# Substitutions in a nanobody designed against a PilZ domain-containing protein

The target was a PilZ domain-containing protein from a Verrucomicrobiota bacterium.

Target sequence, possibly a single domain of the protein: MKRPNYFTGQLLSADDFTAEQDYHRGKQRRHNLLYHGFGVVQGLKVSTVNENRGSTVVVEPGFAIDSAGNEIQLCTRVEFHLPKSLTAIQVGIRFSERFCEPAPIVSDATALVSQPSRVQEGCEVLLGAVSVPQGSRAKHQGRGASVNILPLAHLVRTGCAWHVNRKFKAPHAH

Starting nanobody, numbered sequentially along the chain: QVQLVESGGGLVQAGGSLRLSCAASGSISDAIKMGWYRQAPGKQRELVAAIIGNIYTRYADSVKGRFTLSRDNAKNTVYLQMNSLKPEDTAVYYCNVLDFLEYWGQGTQVTVSS

Here is the predicted structure of the unmutated complex.
């Protein structure tokens, strides 16, 4: 692995700062995978609530490492309605990034062009058969679909009630 | 940029075997992870097997004892030997390499008939 070496008189561009960030992110991911593995570290418990008006799945806060070595933190519990049209659903979680905070590009022109100045890290809880945009993502990436989804639970419906399938074991990290 | 070239997929009867290969077009000698994922229709993509840090290999519980991941260090190629194949193993199999960036192959179809 290489990192920028800074010296007096050096010309720096955005690529040099990006390389610095990538180096440290790569070291963190490598550390996580070699020392801890990937899977749930703490929390992220999945349960179901069955009521006459419908059923919901609940995912509790917690922490995980995905199979790419990203750290996933769910800070607040999340709840989803379970569809009546399905009898089995996979629950997963993935690391996400979003560009935000537009900033103007500095130039000698009067252009009103801006670029996002920050990356906001987060996560998404996914229901496999309901929340996975199969056609669009597979078509858009061409080389692969949504990846690094850490499975948390399998849900099955018997009659009107949804249950966590106890035969499925989520991966765990140390 | 690294390109991943997958080969070895196809149709096979239950109980049969296939060997998948993934060759990288650029240097990946320092790759953090190399391995295989799979995605069945209507399901999320899942890890099948990965070599981490060229030190240890992790397998999904569903394939332990049946699949073997190996690497040719000189060729930067990873192989997935799939034995005792079951219809449940039917999926598109994707080669994956993690370095500073994450790289994916285009996928190869594996179909296991009963």
């Amino acid at each position: 692995m290489k990192r920028p070496n800074y010296f007096t008189g050096q010309l720096l561009s955005a690529d040099d700062f990006t390389a610095e960030q990538d180096y440290h992110r790569g070291k963190q991911r490598r550390h996580n995978l070699l020392y801890h593995g990937f899977g749930v570290v703490q929390g992220l418990k999945v349960s179901t609530v069955n009521e006459n008006r419908g059923s919901t799945v609940v995912v509790e806060p917690g922490f995980a490492i995905d199979s790419a070595g990203n750290e996933i933190q769910l800070c607040t519990r999340v709840e989803f309605h379970l569809p009546k049209s399905l009898t089995a659903i996979q629950v997963g979680i993935r690391f996400s990034e979003r560009f935000c905070e537009p900033a103007p590009i500095v130039s000698d022109a009067t252009a009103l062009v801006s670029q996002p100045s920050r990356v906001q890290e987060g996560c998404e809880v996914l229901l496999g058969a309901v929340s996975v945009p199969q056609g669009s993502r597979a078509k858009h990436q061409g080389r692969g679909a949504s990846v690094n989804i850490l499975p948390l639970a399998h849900l099955v419906r018997t009659g009107c009630a949804w249950h966590v399938n106890r035969k499925f074991k989520a991966p765990h990290a140390h | 940029q690294v390109q991943l070239v997958e080969s070895g997929g196809g149709l096979v009867q239950a109980g049969g075997s296939l060997r998948l290969s993934c060759a990288a077009s650029g240097s990946i000698s320092d790759a953090i992870k190399m391995g295989w994922y799979r995605q069945a229709p209507g399901k999320q993509r899942e890890l099948v097997a990965a070599i981490i840090g060229n030190i240890y290999t992790r397998y999904a519980d569903s394939v332990k004892g049946r699949f073997t991941l190996s690497r040719d260090n000189a060729k930067n190629t990873v192989y997935l030997q799939m034995n005792s194949l079951k219809p449940e193993d039917t999926a598109v199999y994707y080669c994956n390499v993690l370095d500073f960036l994450e790289y994916w192959g285009q996928g190869t179809q594996v179909t296991v008939s009963s």

Every structure described here, and every gain or loss, was estimated by computer rather than measured.

## Design 1: p.Ile52Leu, p.Arg58Phe and p.Leu98Trp

The first design combined p.Ile52Leu and p.Arg58Phe in the nanobody's CDR2 loop with p.Leu98Trp in CDR3, and the set was predicted to be harmful. Neither the starting nanobody nor this variant could be placed reliably on the target, so there were no contacts to explain the result. A shifted branch point, a lost positive charge and a much larger side chain all arrived together, and none could be blamed individually. The starting sequence remained the parent, the best design so far and the basis for the next.

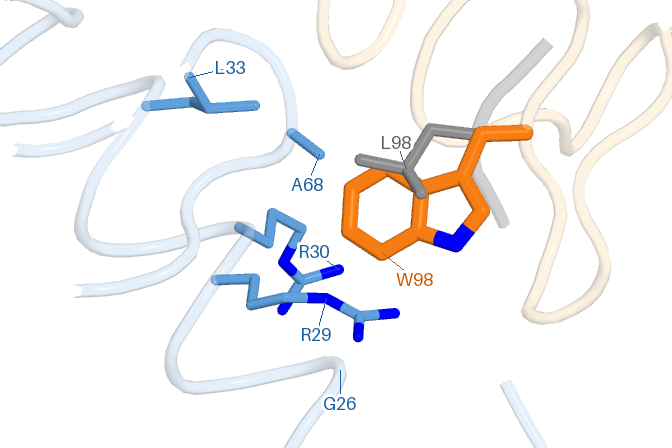
The p.Leu98Trp substitution beside target Gly26, Arg29, Arg30, Leu33 and Ala68, with the old side chain in gray, the new one in orange and target residues in blue. The close-ups each come from a single predicted structure, whose polar contacts are dashed; the discussion ignores those that don't recur across predictions.

## Design 2: p.Ile52Leu and p.Arg58Ser

Pairing p.Ile52Leu with p.Arg58Ser, both in CDR2, made predicted binding weaker. This time the long, charged arginine gave way to a small polar side chain. The nanobody again had no dependable position on the target, leaving the cause unclear, and both substitutions were dropped.

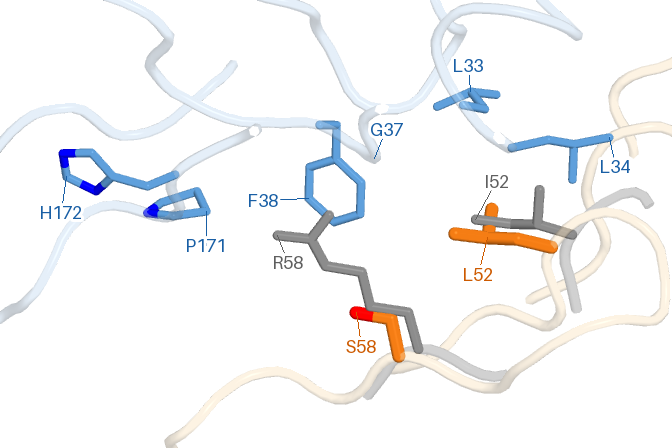
The p.Ile52Leu and p.Arg58Ser substitutions with target Leu33, Leu34, Gly37, Phe38, Pro171 and His172.

## Design 3: p.Glu102Arg

On its own, p.Glu102Arg in CDR3 gave a predicted loss. It replaced a negative side chain with a longer, positive one, which suggested that the charge or shape of glutamate was useful here. Without a trustworthy complex for either version, that idea could not be tied to a contact. The parent kept Glu102.

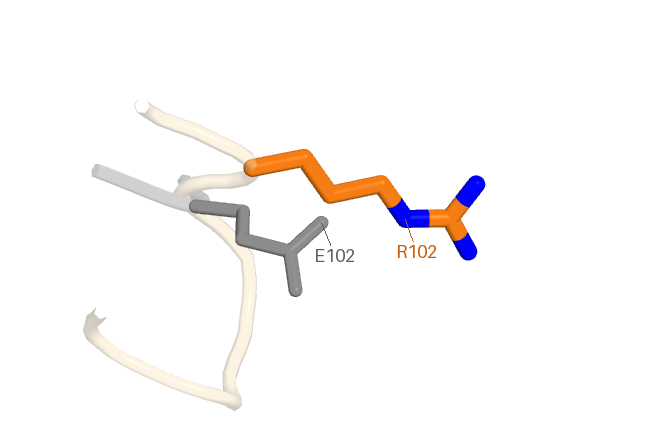
The p.Glu102Arg substitution, with the old binder laid onto the new pose and no target residue near enough to draw.

## Design 4: p.Phe100Leu and p.Tyr103Phe

With p.Phe100Leu and p.Tyr103Phe in CDR3, the modelled interaction got stronger. For the first time, the nanobody settled into a credible position. Its Leu100 rested against target Met1 and formed a hydrogen bond through its backbone to Arg29, on a target helix. Binder Phe103, now lacking the tyrosine hydroxyl, had no consistent partner.

A smaller, more flexible side chain at position 100 may have let the loop approach the helix, although the two substitutions were not tested separately. Both were carried into the new parent.

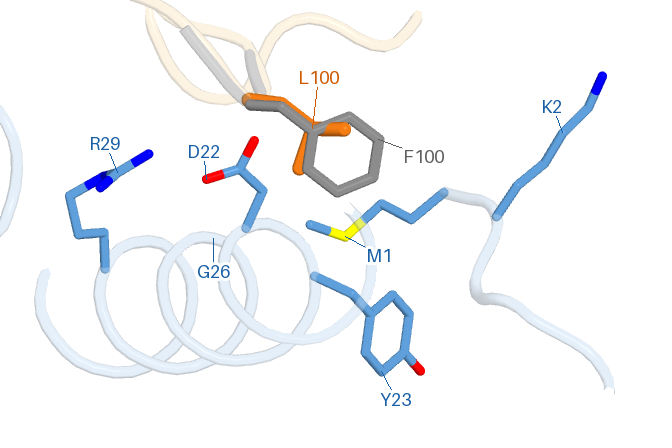
The p.Phe100Leu substitution among target Met1, Lys2, Asp22, Tyr23, Gly26 and Arg29.

## Design 5: p.Leu98Tyr

The single CDR3 substitution p.Leu98Tyr was predicted to be very harmful. In the parent, Leu98 lay against Ala68 in a target loop. With tyrosine there, the nanobody no longer had a well-defined placement.

One plausible reading is that the space beside target Ala68 could not take a large, rigid ring. The loss with tryptophan in design 1 was consistent with this, though other substitutions accompanied it. The parent stayed as it was.

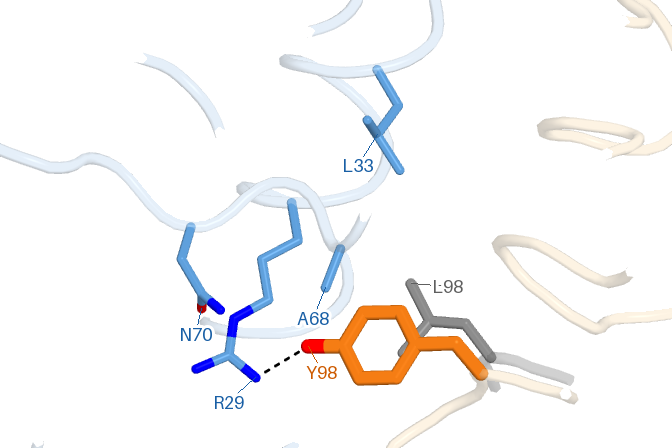
The p.Leu98Tyr substitution near target Arg29, Leu33, Ala68 and Asn70.

## Design 6: p.Lys33Thr and p.Leu98Asn

Combining p.Lys33Thr in CDR1 with p.Leu98Asn in CDR3 produced a large predicted loss. The parent's Lys33 had leaned on target Ser67 and donated a hydrogen bond to its backbone, while binder Leu98 had covered the neighbouring target Ala68. The variant yielded no reliable complex.

Both substitutions altered residues holding the same target loop, and this parent may have had too little support elsewhere to absorb that. The pair was set aside.

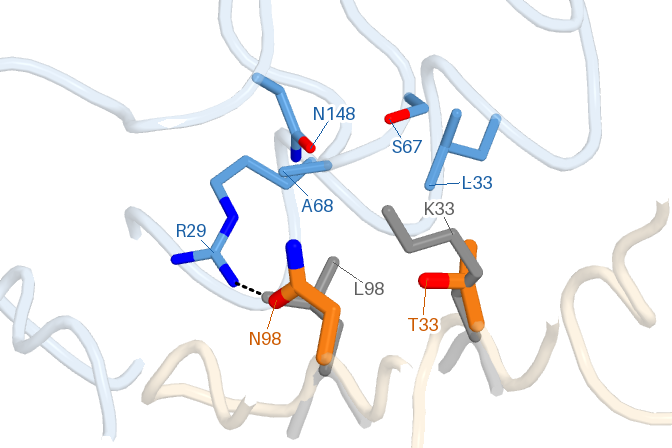
The p.Lys33Thr and p.Leu98Asn substitutions with target Arg29, Leu33, Ser67, Ala68 and Asn148.

## Design 7: p.Asp30Ser and p.Gly53Ala

After p.Asp30Ser in CDR1 and p.Gly53Ala in CDR2, predicted binding was weaker. In the parent, Asp30 had no lasting contact and Gly53 only grazed target Leu34. The variant's position was uncertain, so the contacts offered little explanation. Removing a negative charge might have reduced attraction to the target's arginine-rich helix, but that effect could not be separated from the added methyl group at position 53. The parent was unchanged.

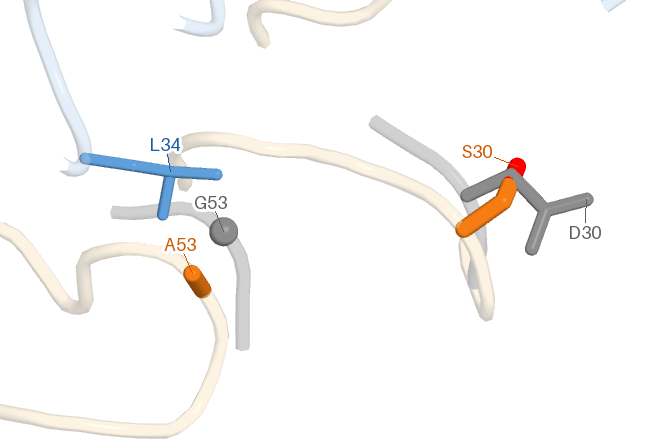
The p.Gly53Ala and p.Asp30Ser substitutions, shown with target Leu34.

## Design 8: p.Tyr56Arg, p.Leu100Ile and p.Leu101Asp

This design brought together p.Tyr56Arg in CDR2 and p.Leu100Ile and p.Leu101Asp in CDR3, for a predicted gain. Binder Tyr56 had formed a hydrogen bond to the backbone of target Leu33. Arg56 bonded to the backbone of target Leu34 instead and also lay against that residue. Arginine suits such a double role, with a hydrocarbon stem for packing and a tip that donates hydrogen bonds.

Binder Ile100 kept the backbone hydrogen bond to target Arg29, but sat against target Asp22 in place of Met1. Binder position 101 had no steady partner before or after. Elsewhere, framework Gln44 came to rest on target Gln90, and binder Lys33 lost its packing against target Ser67. All three substitutions were carried forward, with their individual contributions unresolved.

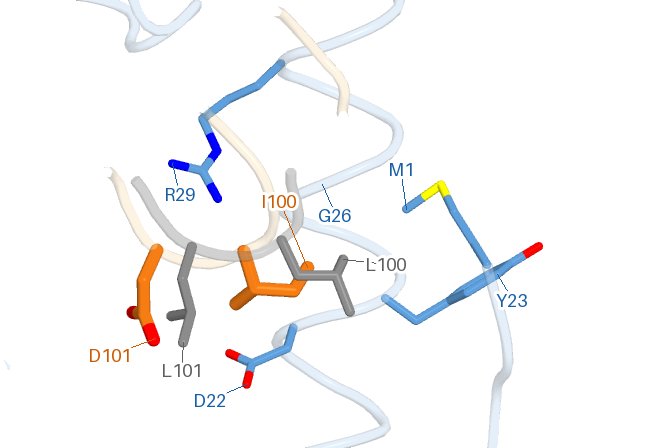
The p.Leu100Ile and p.Leu101Asp substitutions with target Met1, Asp22, Tyr23, Gly26 and Arg29.

## Design 9: p.Ile52Leu and p.Leu98Ala

When p.Ile52Leu in CDR2 was paired with p.Leu98Ala in CDR3, the modelled interaction got weaker. The parent's Ile52 had nestled against target Leu33 and Leu34, and its Leu98 against target Ala68. The variant could not be positioned with any certainty.

Leucine's different branching may have fitted the helix less well, or alanine may have been too short to fill its site. Every design containing p.Ile52Leu had fallen behind its parent, but always with other substitutions present. Neither change was kept.

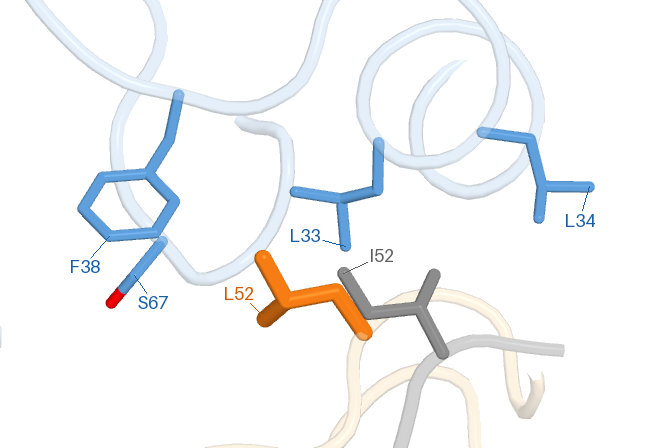
The p.Ile52Leu substitution beside target Leu33, Leu34, Phe38 and Ser67.

## Design 10: p.Arg58Tyr

Made alone, p.Arg58Tyr in CDR2 was predicted to be helpful. Both the old arginine and the new tyrosine lay against target Phe38, so the partner stayed the same while the chemistry changed. An aromatic ring probably offered that phenylalanine a better packing surface than a flexible, charged chain did. Binder Gln44 also gained contact with target Gly128. This design became the parent.

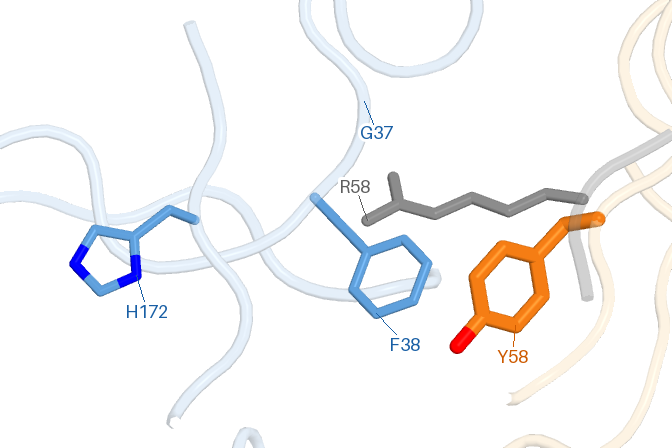
The p.Arg58Tyr substitution with target Gly37, Phe38 and His172.

## Design 11: p.Gly53Ala and p.Leu98Asn

Together, p.Gly53Ala in CDR2 and p.Leu98Asn in CDR3 made predicted binding stronger. The methyl group of binder Ala53 turned a glancing contact with target Leu34 into proper packing, whereas binder Asn98 only skimmed target Ala68, where leucine had sat firmly. Other contacts appeared too: binder Ile32 met target Arg29, binder Lys33 formed a hydrogen bond to target Ser67, and binder Gln44 formed one to the backbone of target Gln90.

Each substitution had earlier belonged to a design with a predicted loss. Their value may have depended on the parent, or their earlier companions may have caused those losses. This time both were retained.

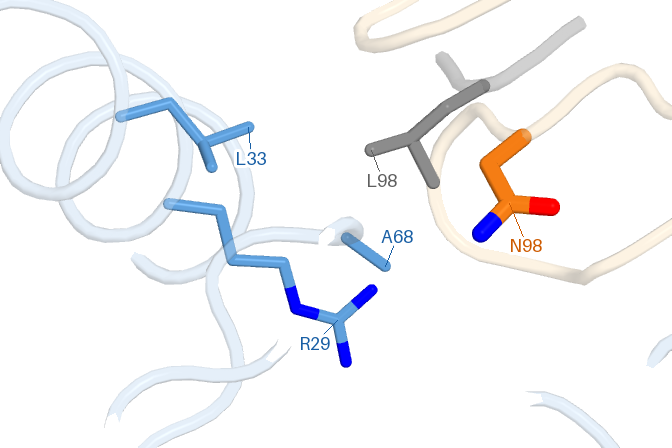
The p.Leu98Asn substitution near target Arg29, Leu33 and Ala68.

## Design 12: p.Lys33Thr

Next, p.Lys33Thr returned by itself in CDR1 and gave a predicted gain. Lysine had packed against target Ser67 and formed a hydrogen bond with it, while threonine made only light contact with target Leu33, Ser67 and Ala68. The contacts therefore did not explain the improvement, though it may have been costly to confine a long, charged side chain there.

The new parent now held both Thr33 and Asn98, the very pair predicted to be so harmful in design 6. The substitutions accepted in between had apparently changed what these positions could accommodate.

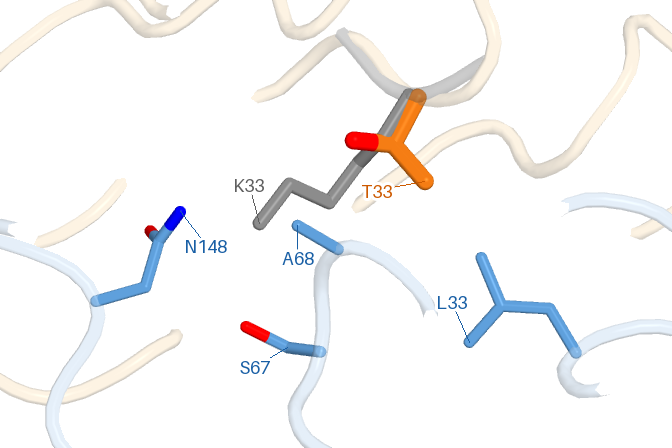
The p.Lys33Thr substitution among target Leu33, Ser67, Ala68 and Asn148.

## Design 13: p.Tyr58Phe and p.Asn96Thr

With p.Tyr58Phe in CDR2 and p.Asn96Thr in CDR3, the modelled interaction got stronger. Binder Phe58 stayed against target Phe38, suggesting that this contact did not need the tyrosine hydroxyl. Binder Asn96 had brushed target Asn148, while Thr96 had no persistent contact.

Further away, binder Thr33 and Gln44 gained hydrogen bonds to the backbones of target Ser67 and Leu126, respectively. Against that, binder Lys43 lost its packing with target Gln90, binder Gln44 lost its packing with target Ile149, and binder Arg45 came near the similarly charged target Arg94. The gain may have reflected a small resettling of the interface, and neither substitution could be credited alone. Both went forward.

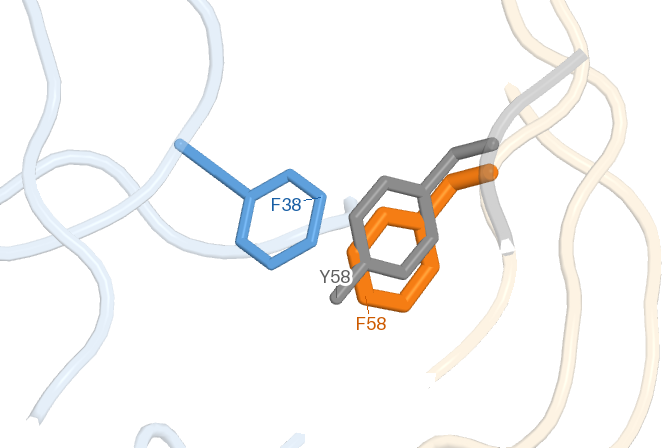
The p.Tyr58Phe substitution next to target Phe38.

## Design 14: p.Ile55Val and p.Arg56Trp

The neighbouring CDR2 substitutions p.Ile55Val and p.Arg56Trp left predicted binding much weaker. Binder Val55 still rested on target Leu34, as isoleucine had. Binder Trp56, however, made only faint contact with target Leu33, Gly37 and Phe38, where Arg56 had packed against Leu34 and bonded to the backbones of Leu33 and Leu34.

Hydrogen bonds from binder Gln44 to target Leu126 and from binder Asn98 to target Asn148 also disappeared, as did the packing of binder Trp104 against target Pro133. Losing arginine's reach and hydrogen bonding seemed the likelier cause, although valine could have contributed. The parent was retained.

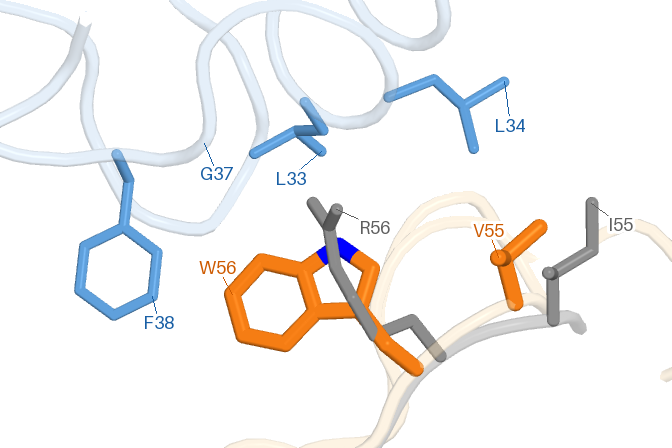
The p.Arg56Trp and p.Ile55Val substitutions with target Leu33, Leu34, Gly37 and Phe38.

## Design 15: p.Glu102Ile

In CDR3, p.Glu102Ile caused a large predicted loss. The parent's Glu102 had lain against target Lys139 and Ser146, with hydrogen bonds to Ser146 and the backbone of target Val147. Its own backbone had also paired with that of Lys139. With isoleucine, no convincing complex remained.

A branched hydrocarbon cannot accept hydrogen bonds as a carboxylate does. Taken with the arginine result in design 3, this suggested that the site favored an acidic hydrogen-bond acceptor. Glutamate stayed.

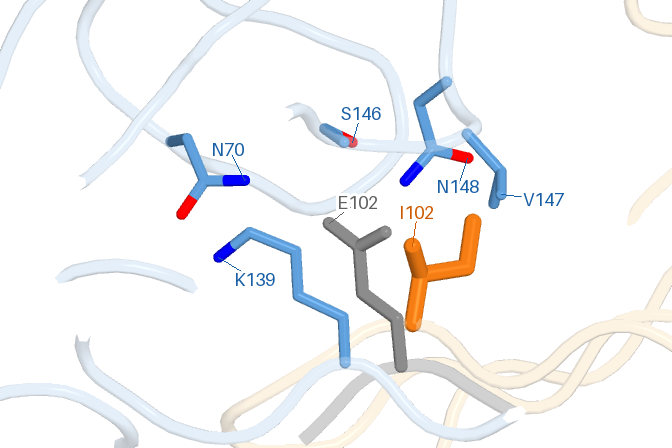
The p.Glu102Ile variant laid onto the earlier design's pose, with target Asn70, Lys139, Ser146, Val147 and Asn148.

## The resulting nanobody

Design 13 was the best overall, with a confidently modelled interface and far stronger predicted binding than the start. Relative to the starting sequence, it carried p.Lys33Thr, p.Gly53Ala, p.Tyr56Arg, p.Arg58Phe, p.Asn96Thr, p.Leu98Asn, p.Phe100Ile, p.Leu101Asp and p.Tyr103Phe.

Final sequence: QVQLVESGGGLVQAGGSLRLSCAASGSISDAITMGWYRQAPGKQRELVAAIIANIRTFYADSVKGRFTLSRDNAKNTVYLQMNSLKPEDTAVYYCTVNDIDEFWGQGTQVTVSS

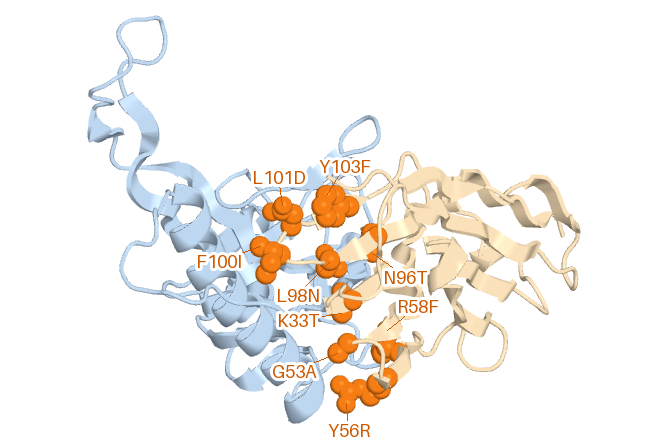
The whole final complex, with the target in pale blue, the binder in pale orange and the side chains that differ from the start as orange spheres.

## What this target wants from a binder

In CDR2, the predictions favored hydrophobic cover for target Leu33 and Leu34, supplied by binder Ile52, Ala53 and Ile55. Beside these, they favored arginine at position 56 to bond with the helix backbone, and an aromatic ring at position 58 against target Phe38.

Near target Ser67 and Ala68, compact polar residues were preferred once the other substitutions were in place. Binder Thr33 bonded to the Ser67 backbone, and binder Asn98 lay against Ala68 while bonding to target Asn148. Along the target helix, aliphatic side chains suited the models, with binder Ile32 against Arg29 and Arg30 and binder Ile100 against Asp22.

Further along CDR3, the best model used acidic residues: Asp101 towards target His140 and Gln141, and Glu102, the better-supported choice, towards target Lys139, Ser146 and Val147. The framework also carried much of the interface, although it was never varied. Its Tyr37 and Gln44 supplied hydrogen bonds, Arg45 lay against target Val132, Val147 and Ile149, and Trp104 covered target Pro133 and Arg137 to Lys139.

The predictions argued most clearly against a bulky ring at binder position 98 and a hydrophobic or positive replacement for Glu102. Leucine at 52 and tryptophan at 56 also looked unfavorable, though each was seen only in combination. Such verdicts can depend on context, since Thr33, Ala53, Phe58 and Asn98 all appeared in designs with predicted losses before ending up in the best one.